The target is a phosphotransferase system HPr family protein from Alphaproteobacteria.

Target sequence: MSRGDAGQCDAAQSDAAESGAARSDAARSDAARSDAAAVLRRDLRIVNRKGLHARASARFVETVERFEAVATVSKDGMRVDGRSIMGLLMLAASHGSVIEVETRGPEAPALLKALAELVGDMFGEGG

Starting nanobody, numbered sequentially like the target: QVQLVETGGGLVQAGGSLRLSCATSGFDVRDYINGWYRQAPGKERELVASIDDDGIIDYADSVKGRFTISRDNAKNTISLEMNSLKPDDTAVYYCNIQDSRNPDLNNWGQGTQVTVSS

Predicted starting complex, target first:
């Protein structure tokens, strides 16, 4: 699809990316790149009763994986990968908490909006 | 047929201003996320500014306060007003549409060159 043409630089040179150390670092660059022009940020308030628990975190990750983009989520000084269910759980973001979501990549705007909608829709939990 | 065409690029001295315009057809700009991206030689294409279908605007930190994205619904155009330009803003600028509900909808213009000399 059209998204792949501009985002050809994949972090996949990826000698580290294929295994646990996570690094997803090449195209994403280091922390200095996080201050660059490419990062969108938004605070999202958790409004579902159970907060960012296992099923909500799984829905969050599923949403991130639909876009040619990545997300980083922060709360209380902890930063986690938006593709890590375990990372999201460790934020302990309960009802009423605010998480900061950063997105970057070719579809960062669409991903940020999709995540804002998911969170605002209570992760589809009805309450 | 969805089409996006950028105009307004050019050569400008540092500190100067340019206004880019994206003429669109085949869709209503109000229904989508509209964005401006840029790509400098040897670098990845990166987001500069976006305005979504609810009118919420986001800017990359490096351009915040200097660039303004806007949308003219009557003309079906998306614009980027660029002030206080710096040599680091030199790039090809692309207009884009996206949809948070359909990631496969991701359309690009041909680009317009902006060159900022010191």
């Amino acid at each position: 699809m059209s998204r792949g043409d501009a985002g050809q630089c994949d972090a996949a040179q990826s000698d580290a990316a294929e295994s646990g150390a996570a690094r997803s670092d090449a195209a994403r660059s280091d922390a200095a790149r996080s201050d660059a022009a490419a990062v969108l940020r938004r605070d999202l308030r958790i409004v579902n009763r159970k907060g960012l628990h296992a099923r909500a975190s799984a829905r969050f990750v599923e949403t991130v994986e639909r876009f040619e983009a990545v997300a980083t989520v922060s709360k209380d000084g902890m930063r986690v990968d938006g593709r890590s269910i375990m990372g999201l759980l460790m934020l302990a973001a309960s009802h009423g908490s605010v998480i900061e979501v950063e997105t970057r990549g070719p579809e960062a705007p669409a991903l940020l909006k999709a995540l804002a909608e998911l969170v605002g829709d209570m992760f589809g939990e009805g309450g | 047929q969805v089409q996006l065409v950028e105009t307004g690029g050019g050569l400008v001295q540092a500190g100067g201003s340019l206004r880019l315009s994206c003429a669109t057809s085949g869709f209503d700009v109000r229904d989508y996320i509209n964005g401006w991206y840029r790509q400098a030689p040897g670098k990845e294409r990166e987001l500069v500014a976006s305005i979504d279908d609810d009118g919420i605007i986001d800017y990359a930190d490096s351009v915040k306060g200097r660039f303004t994205i806007s949308r003219d619904n009557a003309k079906n155009t998306i614009s980027l007003e660029m002030n206080s330009l710096k040599p680091d803003d030199t790039a090809v600028y692309y207009c884009n549409i996206q949809d948070s509900r359909n990631p496969d909808l991701n359309n690009w213009g041909q680009g317009t060159q902006v060159t900022v000399s010191s």

All structures and binding effects described here are computed, and however plausible, none has been measured.

The first round tests S100G/R101V in the binder's CDR3. S100 lies against the target's helical A110, K113 and A114 and hydrogen-bonds to E117, while R101 makes a backbone hydrogen bond to the target's R66. The pair is predicted to diminish binding sharply, and the starting design remains the incumbent. No reliable pose emerges. Glycine may loosen the loop and branched valine may distort it, but their effects cannot be separated.

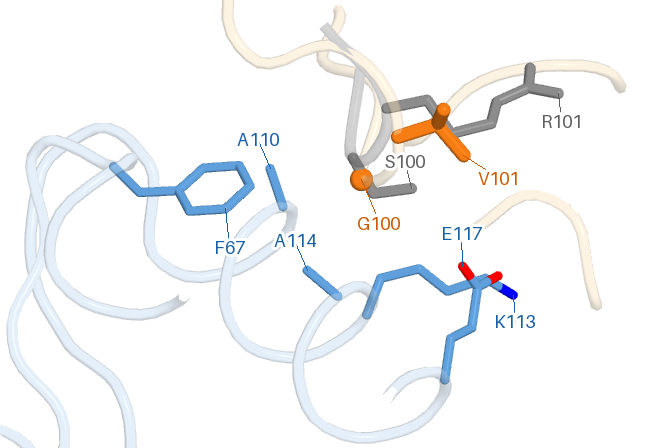
S100G/R101V near the target's A110, K113, A114 and E117, with old side chains gray, new ones orange and target residues blue. In every panel, a dashed line is a polar contact in that particular model; a bond that most other predictions lack is treated as absent in the text.

N106H alters a CDR3 residue that hydrogen-bonds to the target's loop residue E107. Predicted binding stays level, and the edit is not kept. Histidine preserves that bond, probably because it too can donate a hydrogen to a carboxylate. The pose shifts, and the binder's S100 loses its bond to the target's E117 at no evident net cost.

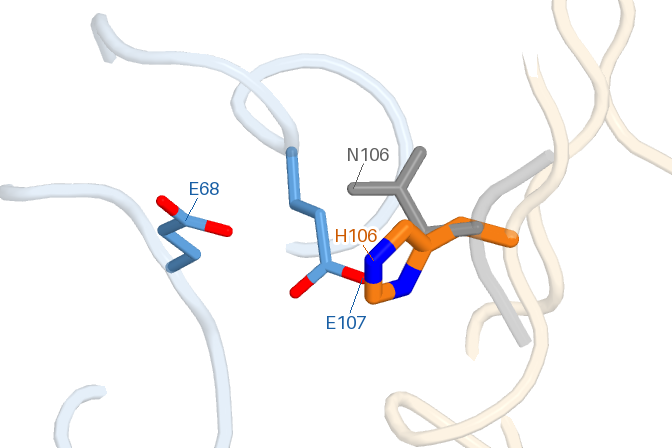
N106H beside the target's E68 and E107.

D58E/P103Y spans two loops. In CDR2, D58 rests on the target's strand residue L40 and forms a salt bridge with R42; in CDR3, P103 sits against the target's R66 and F67. Binding is predicted to diminish, and the variant cannot be placed with confidence. The longer acid may fit poorly, or the loop may miss proline's rigidity.

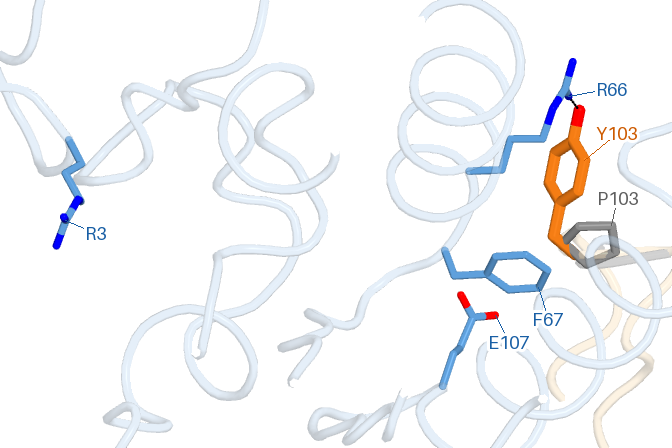
P103Y near the target's R66, F67 and E107.

D58L/Q98F removes the same acid along with a CDR3 glutamine, which lies against the target's E107 and A110 and hydrogen-bonds to the backbone of its P106 and A110. The computed result is greatly diminished binding. The pose is uncertain, but neither hydrophobic replacement can make its predecessor's polar bonds, a likely cost at both positions.

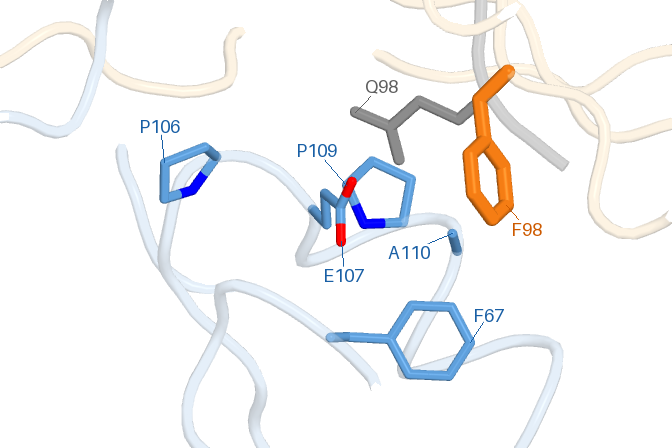
Q98F overlaid on the earlier pose, near the target's P106, E107, P109 and A110.

D52E lengthens a CDR2 acid that both touches the target's K113 and forms a salt bridge with it. This edit alone is predicted to diminish binding, leaving no dependable pose. Since the charge is unchanged, geometry is the likely cause: an extra methylene may carry the carboxylate past its best position.

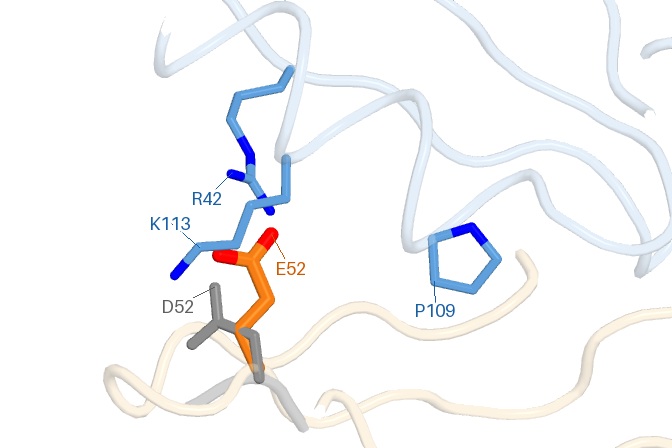
D52E overlaid on the earlier pose, with the target's R42, P109 and K113.

The next round combines I33V/D52E/S100M/P103D. I33, in CDR1, covers the target's P109, A110 and K113, while D52 pairs with its K113, S100 bonds to its E117 and P103 meets its R66 and F67. Together the edits are predicted to diminish binding severely, and the complex is not credibly modelled. D52E is already unfavorable alone, and the shares of the others are unknown.

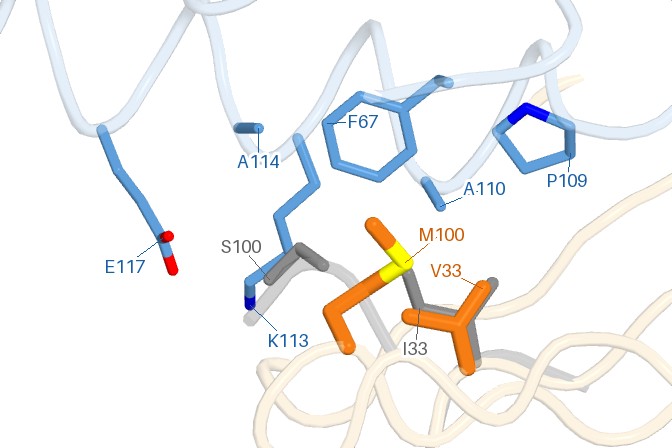
S100M and I33V overlaid on the earlier pose, near the target's P109, A110, K113, A114 and E117.

S100F exchanges the small serine that bonds to the target's E117 for an aromatic ring. The prediction is essentially unchanged, so serine stays. In a shifted pose, the ring lies across the target's A110, K113, A114 and E117, and the binder's D54 comes close to the like-charged E117. Added packing may offset this repulsion and the lost hydrogen bond.

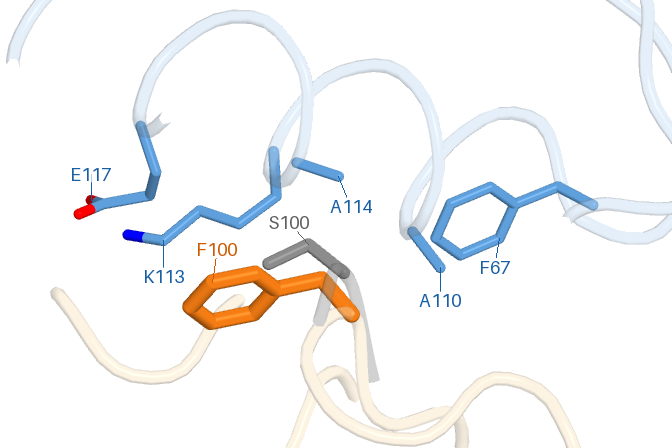
S100F with the target's A110, K113, A114 and E117.

Y59N changes a CDR2 residue with no persistent target contact. It is predicted neither to boost nor to diminish binding and is set aside. The pose moves, but asparagine also stays clear of the target, which may explain the indifference.

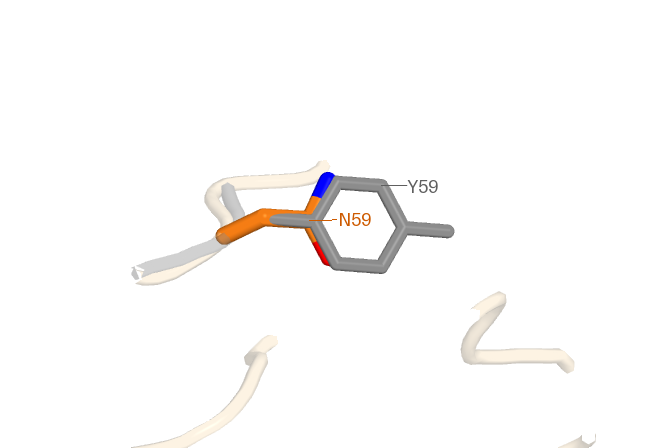
Y59N, with no target residue close enough to draw.

L105I swaps isomers at a CDR3 position that likewise lacks lasting contact with the target. The edit is predicted to boost binding, and this variant becomes the incumbent. The pose shifts, yet isoleucine forms no steady contact either, so contacts do not explain the gain. An effect on loop shape is possible.

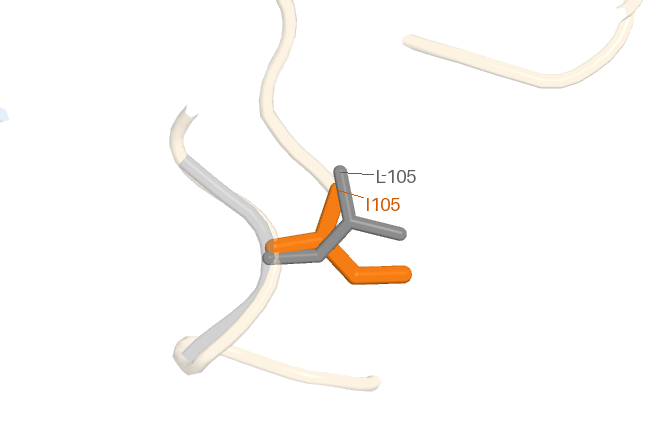
L105I, with no target residue near enough to show.

D58E/Q98L/S100D/N102A follows. The first three positions engage the target's R42, its P106 and A110 backbone, and its E117, respectively; N102 only grazes its R66. A steep loss of binding is predicted, with no trustworthy pose. Leucine cannot replace glutamine's side-chain hydrogen bonds, and the binder's new D100 would face the target's acidic E117. Either could contribute.

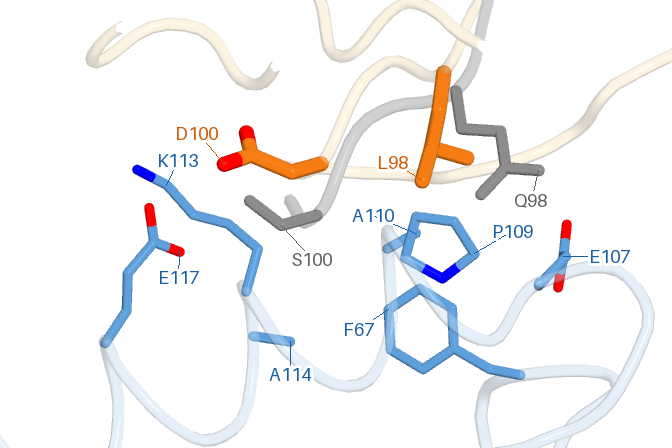
Q98L and S100D overlaid on the earlier pose, near the target's E107, A110, K113 and E117.

D99F/R101K edits CDR3 again. D99 brushes the target's F67 and A110, and R101 holds the backbone bond to its R66. The pair is predicted to boost binding and is carried forward. K101 keeps that bond and adds a salt bridge to the target's E117, while F99 remains peripheral. As the pose adjusts, the binder's framework Y37 settles against the target's P106, and the binder's D52 loses its packing on K113 but keeps the salt bridge. The new ion pair is a plausible reason, although removing the acid at 99 may also help.

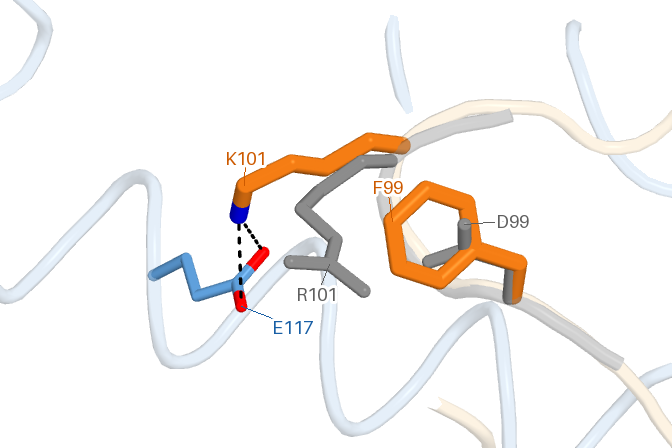
R101K and D99F with the target's E117.

In D52E/Q98I/S100Y/K101T, the outgoing residues supply a salt bridge to the target's K113, hydrogen bonds to its P106 and A110 backbone, and bonds to its E117 and R66. Modelled binding diminishes drastically, and no convincing pose is found. The set repeats the unfavorable D52E and gives up the amide at 98 and the charge at 101, so several causes are possible.

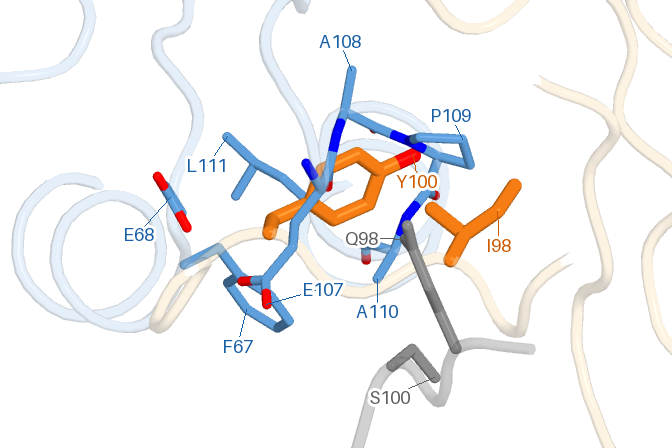
S100Y and Q98I overlaid on the earlier pose, near the target's F67, E107, P109 and A110.

F99M/P103L replaces a ring that skims the target's F67 and A110 and the proline resting on its R66 and F67. These edits are predicted to diminish binding markedly. L103 retains proline's partners and M99 just reaches the target's A110, but the pose shifts. The binder's S100 and K101 lose their hydrogen bonds to the target's E117 and R66, and new packing of S62 on the target's A37 and S100 on its A110 does not compensate. Proline may be holding the neighboring residues in position, though F99M could share the blame.

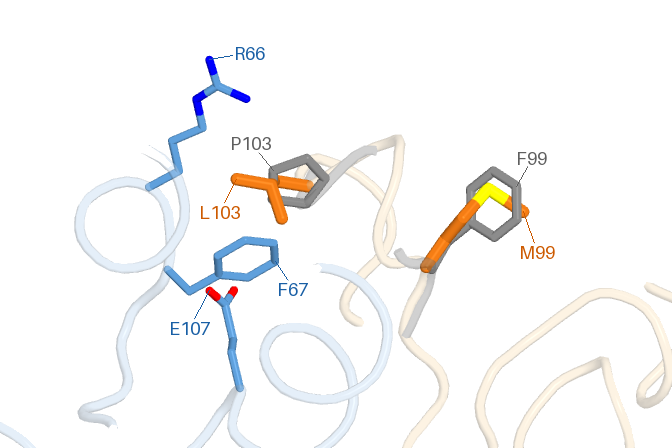
P103L and F99M near the target's R66, F67 and E107.

I56V/Q98I shortens a CDR2 residue at the fringe of the target's R42 and removes the glutamine bonded to the target's backbone. Predicted binding is much diminished, and the placement is unreliable. Every variant lacking Q98 has fared badly, which suggests that its amide matters, although it has never been edited alone.

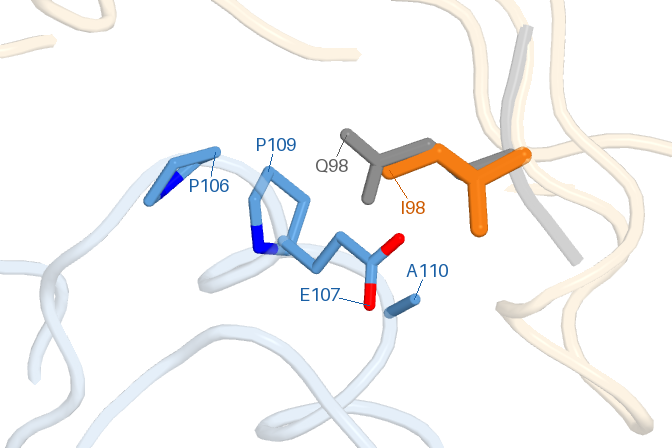
Q98I overlaid on the earlier pose, with the target's P106, E107, P109 and A110.

P103D puts an acid in place of the proline lying on the target's R66 and F67. By itself it is predicted to diminish binding heavily, with no well-defined pose. Aspartate is a poor partner for a phenyl ring, but variants carrying tyrosine or leucine here also lost ground, so proline's compact shape and backbone restraint may be the common factor.

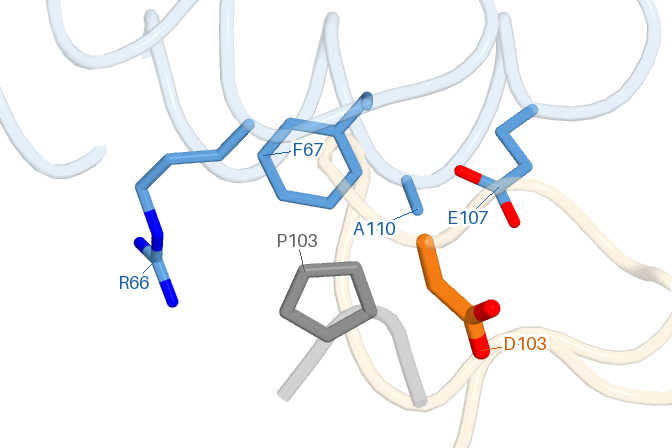
P103D overlaid on the earlier pose, near the target's R66, F67 and E107.

D28R/N34G/D53P/I56L reworks CDR1 and CDR2. D28 and N34 have no stable target contacts, D53 forms a salt bridge with the target's K113, and I56 grazes its R42. A boost in binding is predicted, making this the incumbent. R28 and G34 stay out of contact, P53 only brushes the target's K113, and L56 remains marginal. In the shifted pose, the binder's D52 regains its packing on K113, while Y37 loses its packing on the target's P106. Proline might steady CDR2, or fewer acids might ease repulsion, but no edit can be credited alone.

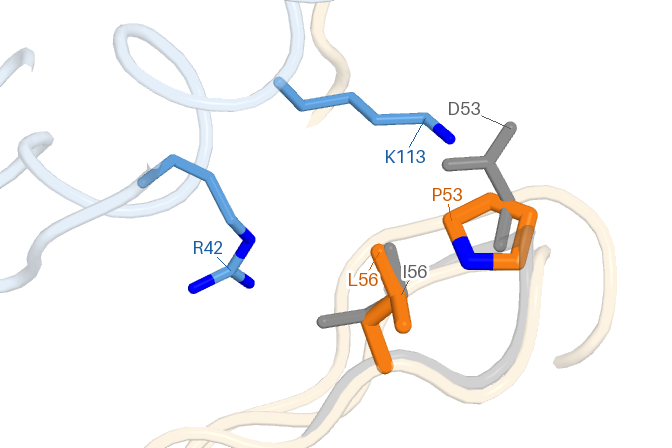
D53P and I56L beside the target's R42 and K113.

D58S/F99M removes the acid that meets the target's L40 and R42, together with the ring near its F67 and A110. The combination is predicted to diminish binding and is dropped. The pose shifts, bringing the binder's P53 against the target's K113, and M99 stays peripheral. S58 still touches the target's L40 but loses the salt bridge to R42. That loss is a likely cause, though F99M has now appeared in two unfavorable variants.

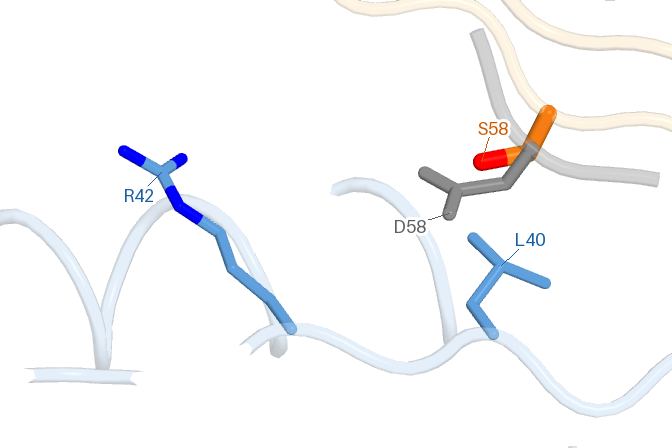
D58S with the target's L40 and R42.

N106D converts the amide bonded to the target's E107 into an acid of similar size. The model has it diminishing binding strongly and offers no secure pose. Asparagine and histidine can both donate a hydrogen bond to the target's E107, whereas charged aspartate cannot and would probably repel it.

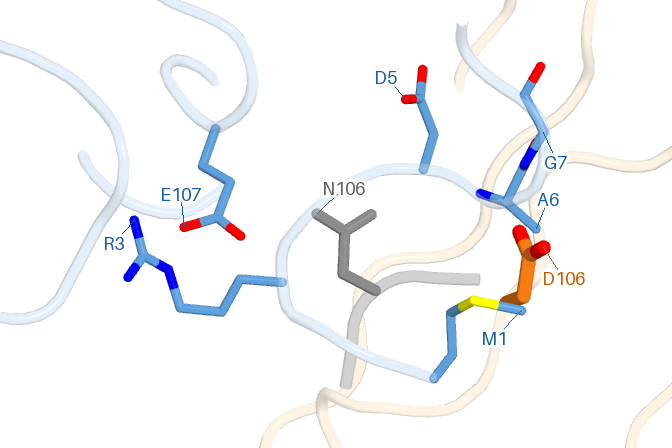
N106D overlaid on the earlier pose, near the target's R3, D5 and E107.

The best design carries D28R/N34G/D53P/I56L/D99F/R101K/L105I. It has a confidently modelled interface and is predicted to bind far better than the starting nanobody.

Final sequence: QVQLVETGGGLVQAGGSLRLSCATSGFRVRDYIGGWYRQAPGKERELVASIDPDGLIDYADSVKGRFTISRDNAKNTISLEMNSLKPDDTAVYYCNIQFSKNPDINNWGQGTQVTVSS

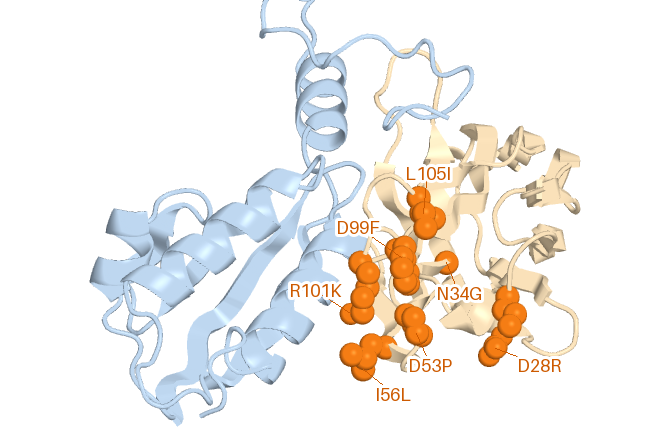
The final complex, with the target pale blue, the binder pale orange and side chains that differ from the start as orange spheres.

The predictions favor a binder that covers the target's P109 and A110 and matches the charges around them. The binder's I33, L47 and S50 pack on the target's P109, and its Y37 and Q98 hydrogen-bond to the backbone of the target's P106. These contacts persist from start to finish, but none is tested in isolation.

In CDR2, the favored residues are aspartate at 52, facing the target's K113 alongside D54, and probably aspartate at 58, facing its R42. The acid at 53 appears dispensable. In CDR3, the models prefer glutamine at 98, proline at 103 against the target's R66 and F67, and a hydrogen-bond donor, asparagine or histidine, at 106 for its E107. Lysine at 101 reaches the target's E117 and is favored together with F99. Isoleucine at 105 helps without steady contact, and position 100 accepts either serine or phenylalanine.

The clearest edits to avoid, each predicted to diminish binding alone, are glutamate at 52 and aspartate at 103 or 106. Hydrophobic replacements of Q98, loss of D58 and methionine at 99 also look unfavorable, though that evidence comes only from combined edits.